Target, thymidylate kinase (dtmk-1) from Caenorhabditis elegans: MATDQKRGLLIVFEGLDRSGKSTQAKRLVESINKKSTESGDASSSPSAVLQAFPDRSSSIGKLIDQYLRKEIDMDEHALHLLFSADRFSKNQMIRDNIAKGIDVICDRYCYSGVAYSLAKGLPEQWVRSSDVGLPKPDAVLFFDVSPEVAAQRGGFGEERLETATIQQKVAAVMPTLRDDAYWKTVNADGDLDSVEKNVFRIYENLDREKPFESLEKI

Starting antibody Fv: VH: QITLKESGPTLVKPTQTLTLTCTVSGFSLSSYGVHWIRQPPGKALEWLGVIYSGGSTDYNAAFMSRLTITKDNSKNQVVLTMNNMDPVDTATYYCARKGYYGWGSYFDYWGQGTLVTVSS VL: DIQMTQSPSSLSASVGDRVTITCKASQDIYDYVAWYQQKPGKAPKLLIYDASNLETGVPDRFSGSGYGTDFTFTISSLQPEDIATYFCQQYDNYPFTFGQGTKLEIK

Computed backbone of the complex, before any changes:
Amino acid sequence: MATDQKRGLLIVFEGLDRSGKSTQAKRLVESINKKSTESGDASSSPSAVLQAFPDRSSSIGKLIDQYLRKEIDMDEHALHLLFSADRFSKNQMIRDNIAKGIDVICDRYCYSGVAYSLAKGLPEQWVRSSDVGLPKPDAVLFFDVSPEVAAQRGGFGEERLETATIQQKVAAVMPTLRDDAYWKTVNADGDLDSVEKNVFRIYENLDREKPFESLEKI
Amino acid sequence: QITLKESGPTLVKPTQTLTLTCTVSGFSLSSYGVHWIRQPPGKALEWLGVIYSGGSTDYNAAFMSRLTITKDNSKNQVVLTMNNMDPVDTATYYCARKGYYGWGSYFDYWGQGTLVTVSS
Amino acid sequence: DIQMTQSPSSLSASVGDRVTITCKASQDIYDYVAWYQQKPGKAPKLLIYDASNLETGVPDRFSGSGYGTDFTFTISSLQPEDIATYFCQQYDNYPFTFGQGTKLEIK
Repeated sequence: MATDQKRGLLIVFEGLDRSGKSTQAKRLVESINKKSTESGDASSSPSAVLQAFPDRSSSIGKLIDQYLRKEIDMDEHALHLLFSADRFSKNQMIRDNIAKGIDVICDRYCYSGVAYSLAKGLPEQWVRSSDVGLPKPDAVLFFDVSPEVAAQRGGFGEERLETATIQQKVAAVMPTLRDDAYWKTVNADGDLDSVEKNVFRIYENLDREKPFESLEKI
Repeated sequence: QITLKESGPTLVKPTQTLTLTCTVSGFSLSSYGVHWIRQPPGKALEWLGVIYSGGSTDYNAAFMSRLTITKDNSKNQVVLTMNNMDPVDTATYYCARKGYYGWGSYFDYWGQGTLVTVSS
Repeated sequence: DIQMTQSPSSLSASVGDRVTITCKASQDIYDYVAWYQQKPGKAPKLLIYDASNLETGVPDRFSGSGYGTDFTFTISSLQPEDIATYFCQQYDNYPFTFGQGTKLEIK
């Protein structure tokens, strides 16, 4: 019974602000669910779901949202732990969907949390430890966009973590988190449709036969 | 300047173990995996395996029983170990780096290669 | 394993000629194909990836096309420095496999 059912995939989208990753995450979920319907697999549940982090609709996420909108201040250690707590609040949902054969597409994950906190100068070992035990992604799609293209996309600098200084520091940290066993770099300078095709190519080639594991370290 | 360079013995006797070292420069082994590929004289290239930036490995099933790839990030070195060498293993051995973008493993930087001859 | 069958095995042409080399995959590999140039005694050099994308610094007389199982590599106007052996490589699935090569010579 369990051997006849393939598990879902945990796929994480990471990248700097204005990389187009959020749009592409939505498009991937839509494409997966569209293909499921077209192949005649009419199920009462979707084949893929989208999970953004922070989840600004949750209790923890609403507090993070107030910080990001500059409505409150917060100690940087406390903020780091709230981002991590937000991810752990979805831990069981992610595991349950994967067990049911449902793919989970995350718009940001622990790699964002680590990169931003390191960019702020928090101690590396401490920063990396809080997300230990989250599900390990089957793939991290890292959206690499040139500064020129990112600057053209507007909305830049409206929230607390959107300054050029923070984004530059995050861009320097993100490569140190890369593991090319499961990180795939996406060239995000192209138009949305060409990037979407490349994202779907990566999705189609992911291996569903690997064990589902917990994250030991980042 | 990105470089990879293979070093090790050029002559090995049958049944002996081959050890080759790939020394890299211009990029970090903590960020990029390194692949080993060989080319028997007059024949097609054969992919042997990879060590990823995180330290995990994948091997070609045809060689995996006698193949080990290890690394030391601080020394910028990747080491290929291949047991029980046979004359059919005579080849030029290359280390190579995967291209930065996309899926799969096309190789944008290669070492110069080292010819290993296996004979009595 | 995915087999890459390359043709022709050798080719002789004049400077200025259009040269075409083909690779056929034993199964659908989409566009996960690279093309390499290898001069005698040297390591392979990447020319084309994802079937048709030209690597940085490669002259535009080199091109590639194809999708699925049939792939084509073209030199639009052969130059003397293009004497080499040319290979395709698939990277759709492990183990990654290479064509047997096409030895290109100038008449």

Every structure and outcome here reflects a computer model's prediction of the interface, and none has been measured in a laboratory.

## Trial 1

H:S31T + L:F96L is made on the starting design (H: and L: mark the binder's heavy and light chains, each numbered sequentially; target residues have no prefix). H:S31, in CDR-H1, hydrogen bonds to R178 through its backbone, while L:F96, in CDR-L3, has no stable target contact.

Predicted binding is essentially unchanged, so the starting design remains the current lead. H:T31 keeps the bond, as expected for a main-chain interaction, and L:L96 forms no lasting contact.

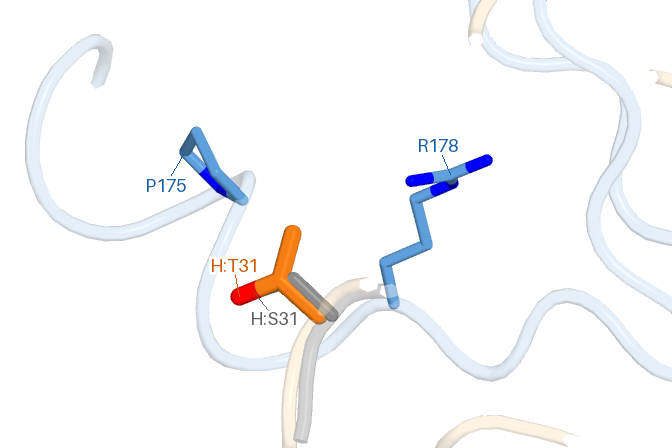
H:S31T is shown with the old side chain in gray, the new one in orange, and target residues P175 and R178 in blue. Dashes in these pictures mark polar contacts in a single prediction; the text goes by what most predictions agree on, which may be fewer bonds.

## Trial 2

H:S30R + L:F96L pairs the same leucine with a change at a CDR-H1 serine that only grazes R178. The modelled interaction stays about level, and neither mutation is kept. H:R30 also just brushes R178, so its length and charge apparently find little use. H:Y100 gains a hydrogen bond to D144 without evident net benefit.

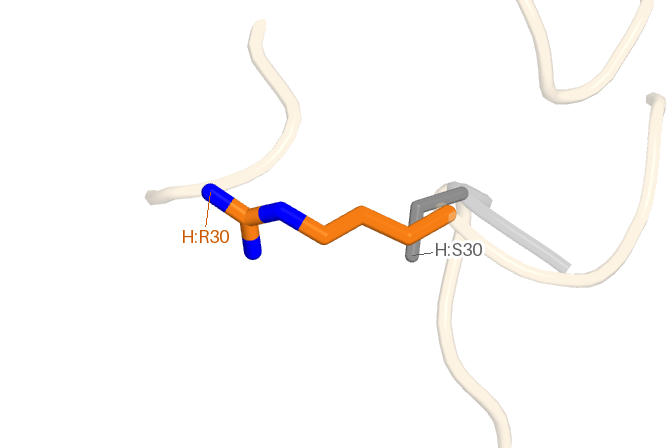
H:S30R is shown, with no target residue near enough to draw.

## Trial 3

H:Y106H + L:F96L replaces aromatic residues in CDR-H3 and CDR-L3, neither of which steadily touches the target. Predicted binding is probably weaker, and the current lead stands. The replacements make no steady contact either, and H:S53 gains a hydrogen bond to D180, so the contacts do not explain the decline.

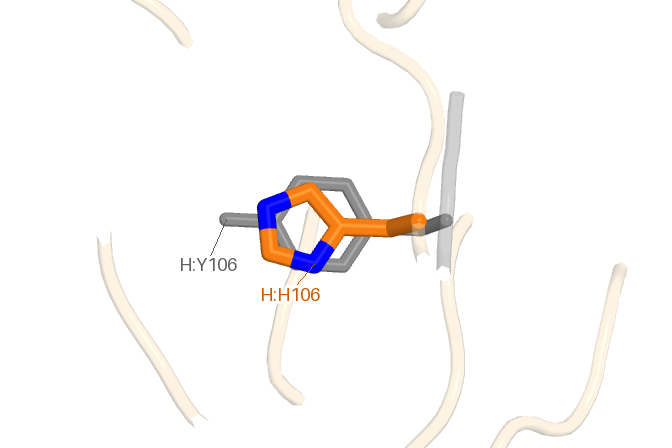
H:Y106H appears with no target residue in drawing range.

## Trial 4

L:F96W alone enlarges the CDR-L3 phenylalanine, which has no regular partner on the target. The modelled interface improves, and this variant becomes the current lead.

The gain belongs to L:W96, although it too makes no stable target contact. This position usually lies where the heavy and light domains meet, so the larger ring may support the binding loops from behind.

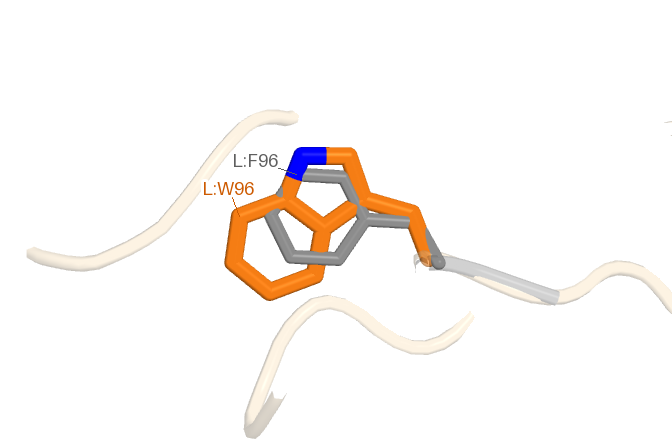
L:F96W is shown without target residues, as none is close enough.

## Trial 5

L:D50Y + L:W96L removes a CDR-L2 charge and the new tryptophan. Neither residue steadily contacts the target in the current lead, although L:D50 forms a salt bridge with R201 in the starting design. The variant is predicted to bind far more weakly and is dropped.

Neither new side chain engages the target, and H:Y101 loses its hydrogen bond to D144 and its packing against D144 and V186. Less support for CDR-H3, less negative charge near R201, or both could be responsible.

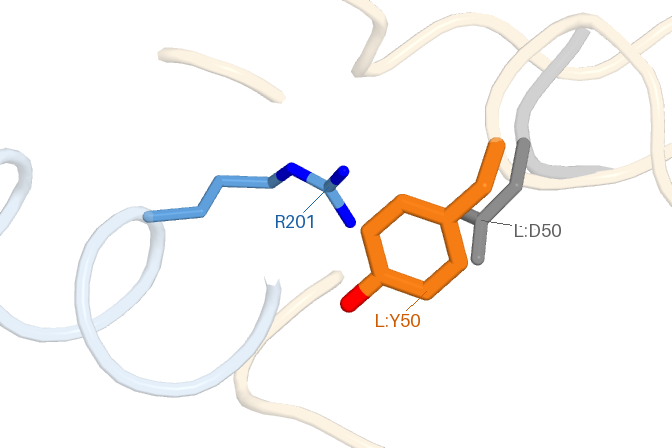
L:D50Y is shown beside target residue R201.

## Trial 6

H:S105A + L:W96L strips a hydroxyl from CDR-H3 and shrinks the tryptophan, at two positions without lasting target contacts. The modelled interface probably deteriorates, so the current lead stays. Alanine and leucine add no contacts of their own, though H:Y100 gains a hydrogen bond to D144. Losing the tryptophan may be enough to account for the result.

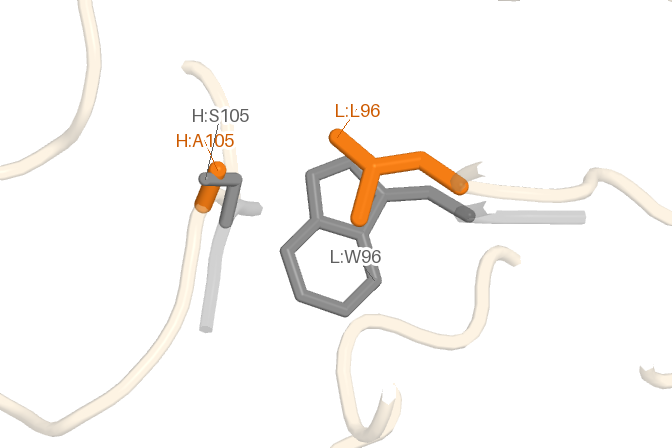
H:S105A + L:W96L is shown, with the target too distant to draw.

## Trial 7

H:S31Y + L:W96L combines the leucine with an aromatic ring in place of the serine whose backbone bonds to R178. Predicted binding is probably weaker, and the pair is set aside.

H:Y31 retains the bond and rests against P175 and T176, while H:K98 now lies close to the similarly charged R178. That repulsion or the missing tryptophan may outweigh the added packing.

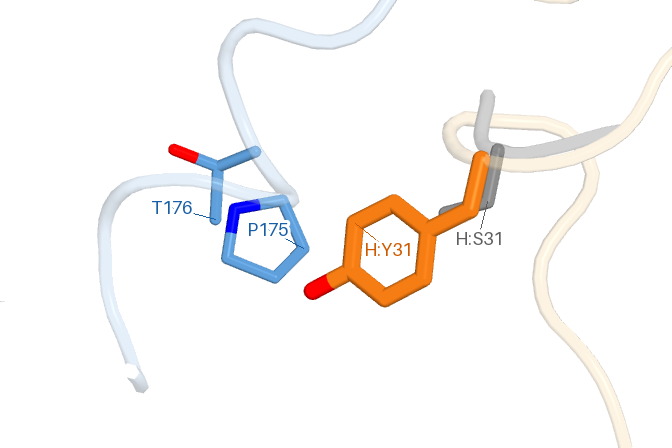
H:S31Y is shown with target residues P175 and T176.

## Trial 8

L:D28R + L:W96L reverses a CDR-L1 charge alongside the same leucine swap. Neither original residue holds a steady target contact. The modelled interaction gets much weaker, and the current lead is retained.

The binder has no reliable placement on the target, so new contacts cannot be read. A positive charge may suit this loop poorly, since it faces R201, but its effect cannot be separated from that of L:W96L.

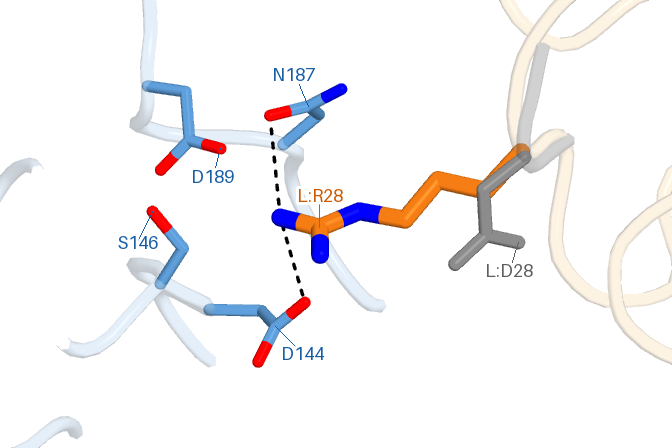
L:D28R is shown with the old binder overlaid on the new pose, near target residues D144, S146, N187 and D189.

## Trial 9

H:H35N + H:D58R + L:D92N alters CDR-H1, CDR-H2 and CDR-L3. Of the original residues, only L:D92 has a consistent target contact, a hydrogen bond to N205. This design is predicted to bind more tightly and becomes the current lead.

L:N92 keeps the bond with a neutral amide, and the new heavy-chain residues have no steady partners. Elsewhere, H:K98 now packs against D180, while H:Y101 stops packing against D144. A small adjustment of the loops may underlie the gain, but no single mutation can take the credit.

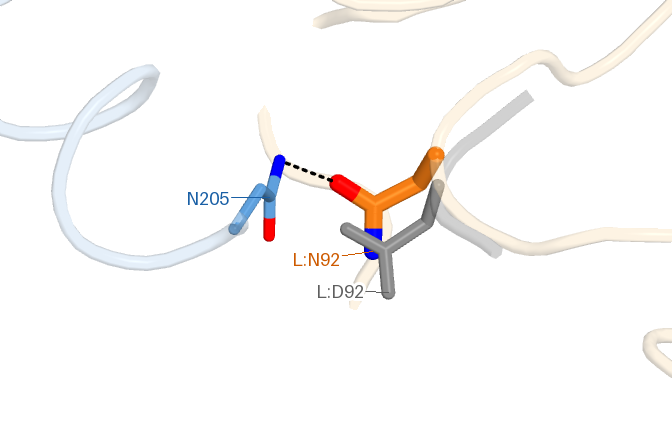
L:D92N is shown next to target residue N205.

## Trial 10

H:S105D + L:Y91H places an acid in CDR-H3 and a smaller ring in CDR-L3, replacing residues with no stable hold on the target. Predicted binding is stronger, and both mutations join the current lead.

Neither new residue makes a steady target contact, which leaves the gain unexplained. They may help set the shape of these neighbouring loops, though their separate contributions are unknown.

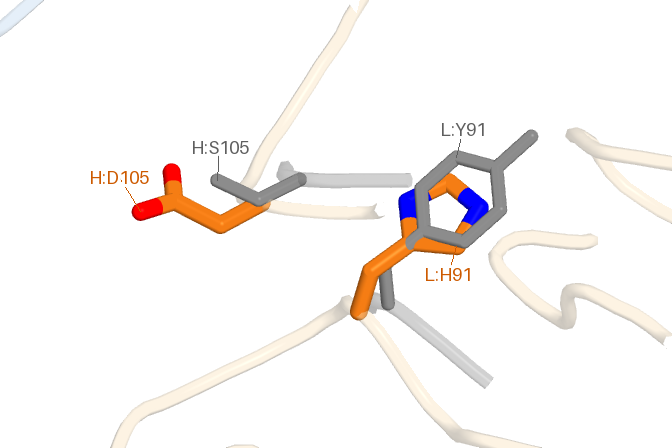
H:S105D + L:Y91H appears with no target residue close enough to include.

## Trial 11

H:R58N + L:Q89L + L:N93S changes one CDR-H2 and two CDR-L3 residues, all lacking persistent target contacts. The modelled interaction probably gets weaker, and nothing is carried forward. The replacements also lack such contacts. One possible cause is that L:L89 cannot form the internal hydrogen bonds available to glutamine.

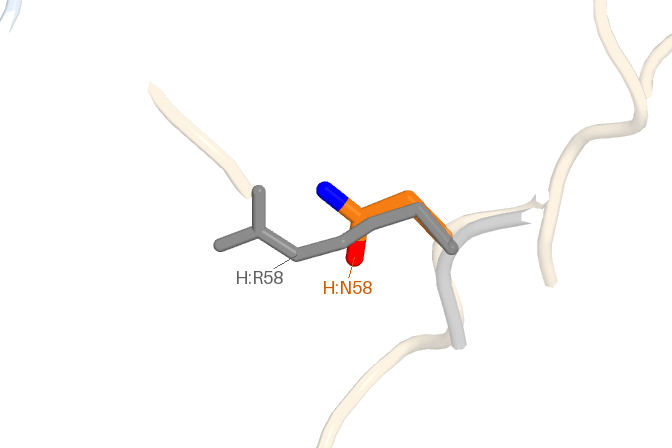
H:R58N is shown, with no target residue within drawing distance.

## Trial 12

H:R58N + H:G102N repeats the CDR-H2 change and adds a side chain to the CDR-H3 glycine that bonds to T185, backbone to backbone. Predicted binding is about the same, leaving the current lead in place.

H:N102 preserves that bond and adds one to N198, H:N58 remains unengaged, and H:Y101 loses its hydrogen bond to D144. The gained and lost bonds may roughly cancel.

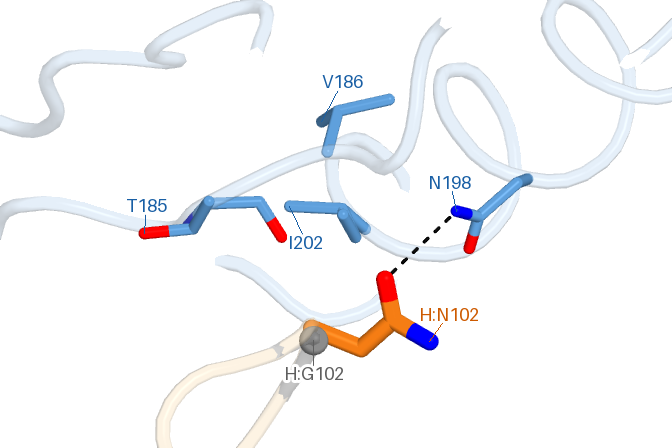
H:G102N is shown among target residues T185, V186, N198 and I202.

## Trial 13

H:R58K + L:N93S makes conservative swaps at two positions without steady target partners. The modelled interface is comparable, and neither mutation is adopted. No contacts appear at either site, which suggests that both tolerate similar polar side chains.

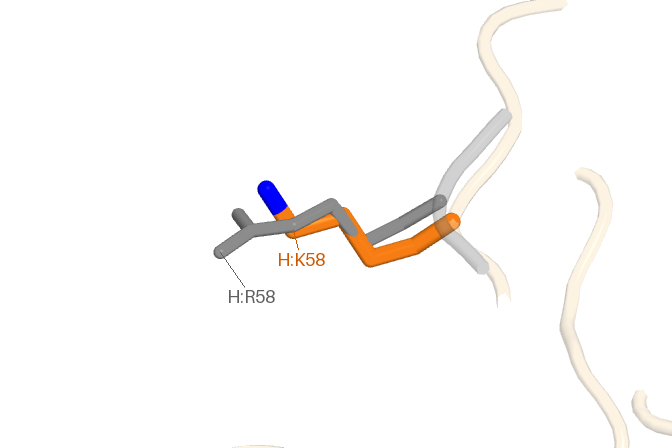
H:R58K is shown with no target residue near enough to appear.

## Trial 14

H:R58D + L:S52D + L:N92D restores two starting aspartates and adds another in CDR-L2. Among the replaced residues, only L:N92 steadily contacts the target, at N205. Predicted binding holds about level, and the current lead is unchanged.

L:D92 maintains the hydrogen bond, and the other two acids find no lasting partner. Tolerance of both reversions hints that H:H35N matters in trial 9, although the other differences prevent a firm conclusion.

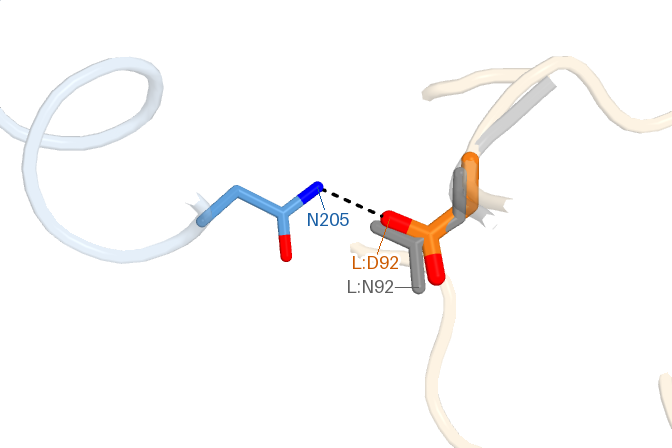
L:N92D is shown alongside target residue N205.

## Final design

The best design comes from trial 10 and carries H:H35N + H:D58R + H:S105D + L:Y91H + L:D92N + L:F96W. It is predicted to bind far better than the starting design, with a confidently modelled interface.

Final sequence: VH: QITLKESGPTLVKPTQTLTLTCTVSGFSLSSYGVNWIRQPPGKALEWLGVIYSGGSTRYNAAFMSRLTITKDNSKNQVVLTMNNMDPVDTATYYCARKGYYGWGDYFDYWGQGTLVTVSS VL: DIQMTQSPSSLSASVGDRVTITCKASQDIYDYVAWYQQKPGKAPKLLIYDASNLETGVPDRFSGSGYGTDFTFTISSLQPEDIATYFCQQHNNYPWTFGQGTKLEIK

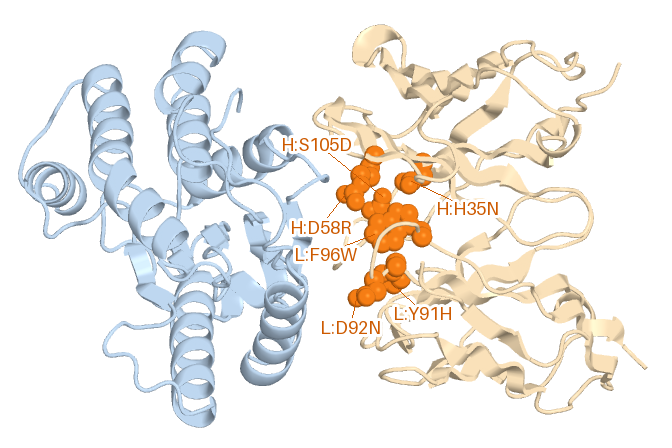
The final complex is shown with the target in pale blue, the binder in pale orange, and side chains that differ from the start as orange spheres.

## What the predictions favor

The predictions favor an aromatic CDR-H3 along the target strand from K184 to N187. H:Y100 packs against R178 and T185, H:Y101 covers T185 to N187 and hydrogen bonds to D144, and H:W103 lies against K184, I202, N205 and L206. H:G102 pairs with the backbone of T185, as asparagine also can.

The target loop from R178 to A181 takes hydrogen bonds from small residues, largely through their backbones: H:S31, H:G33, H:S53 and H:G54. H:Y52 and H:K98 add packing. On the target helix, R201 is met by the ring of L:Y30 and the acid of L:D31, while N205 accepts either an amide or an acid at L:92.

Most retained mutations make no steady target contact, so their predicted benefit probably comes from supporting the loops. The models favor keeping L:W96, H:D105 together with L:H91, and tentatively H:N35. They argue against leucine in place of L:W96, which accompanies a probable or large decline each time, and most strongly against combining it with the loss of an acid at L:28 or L:50.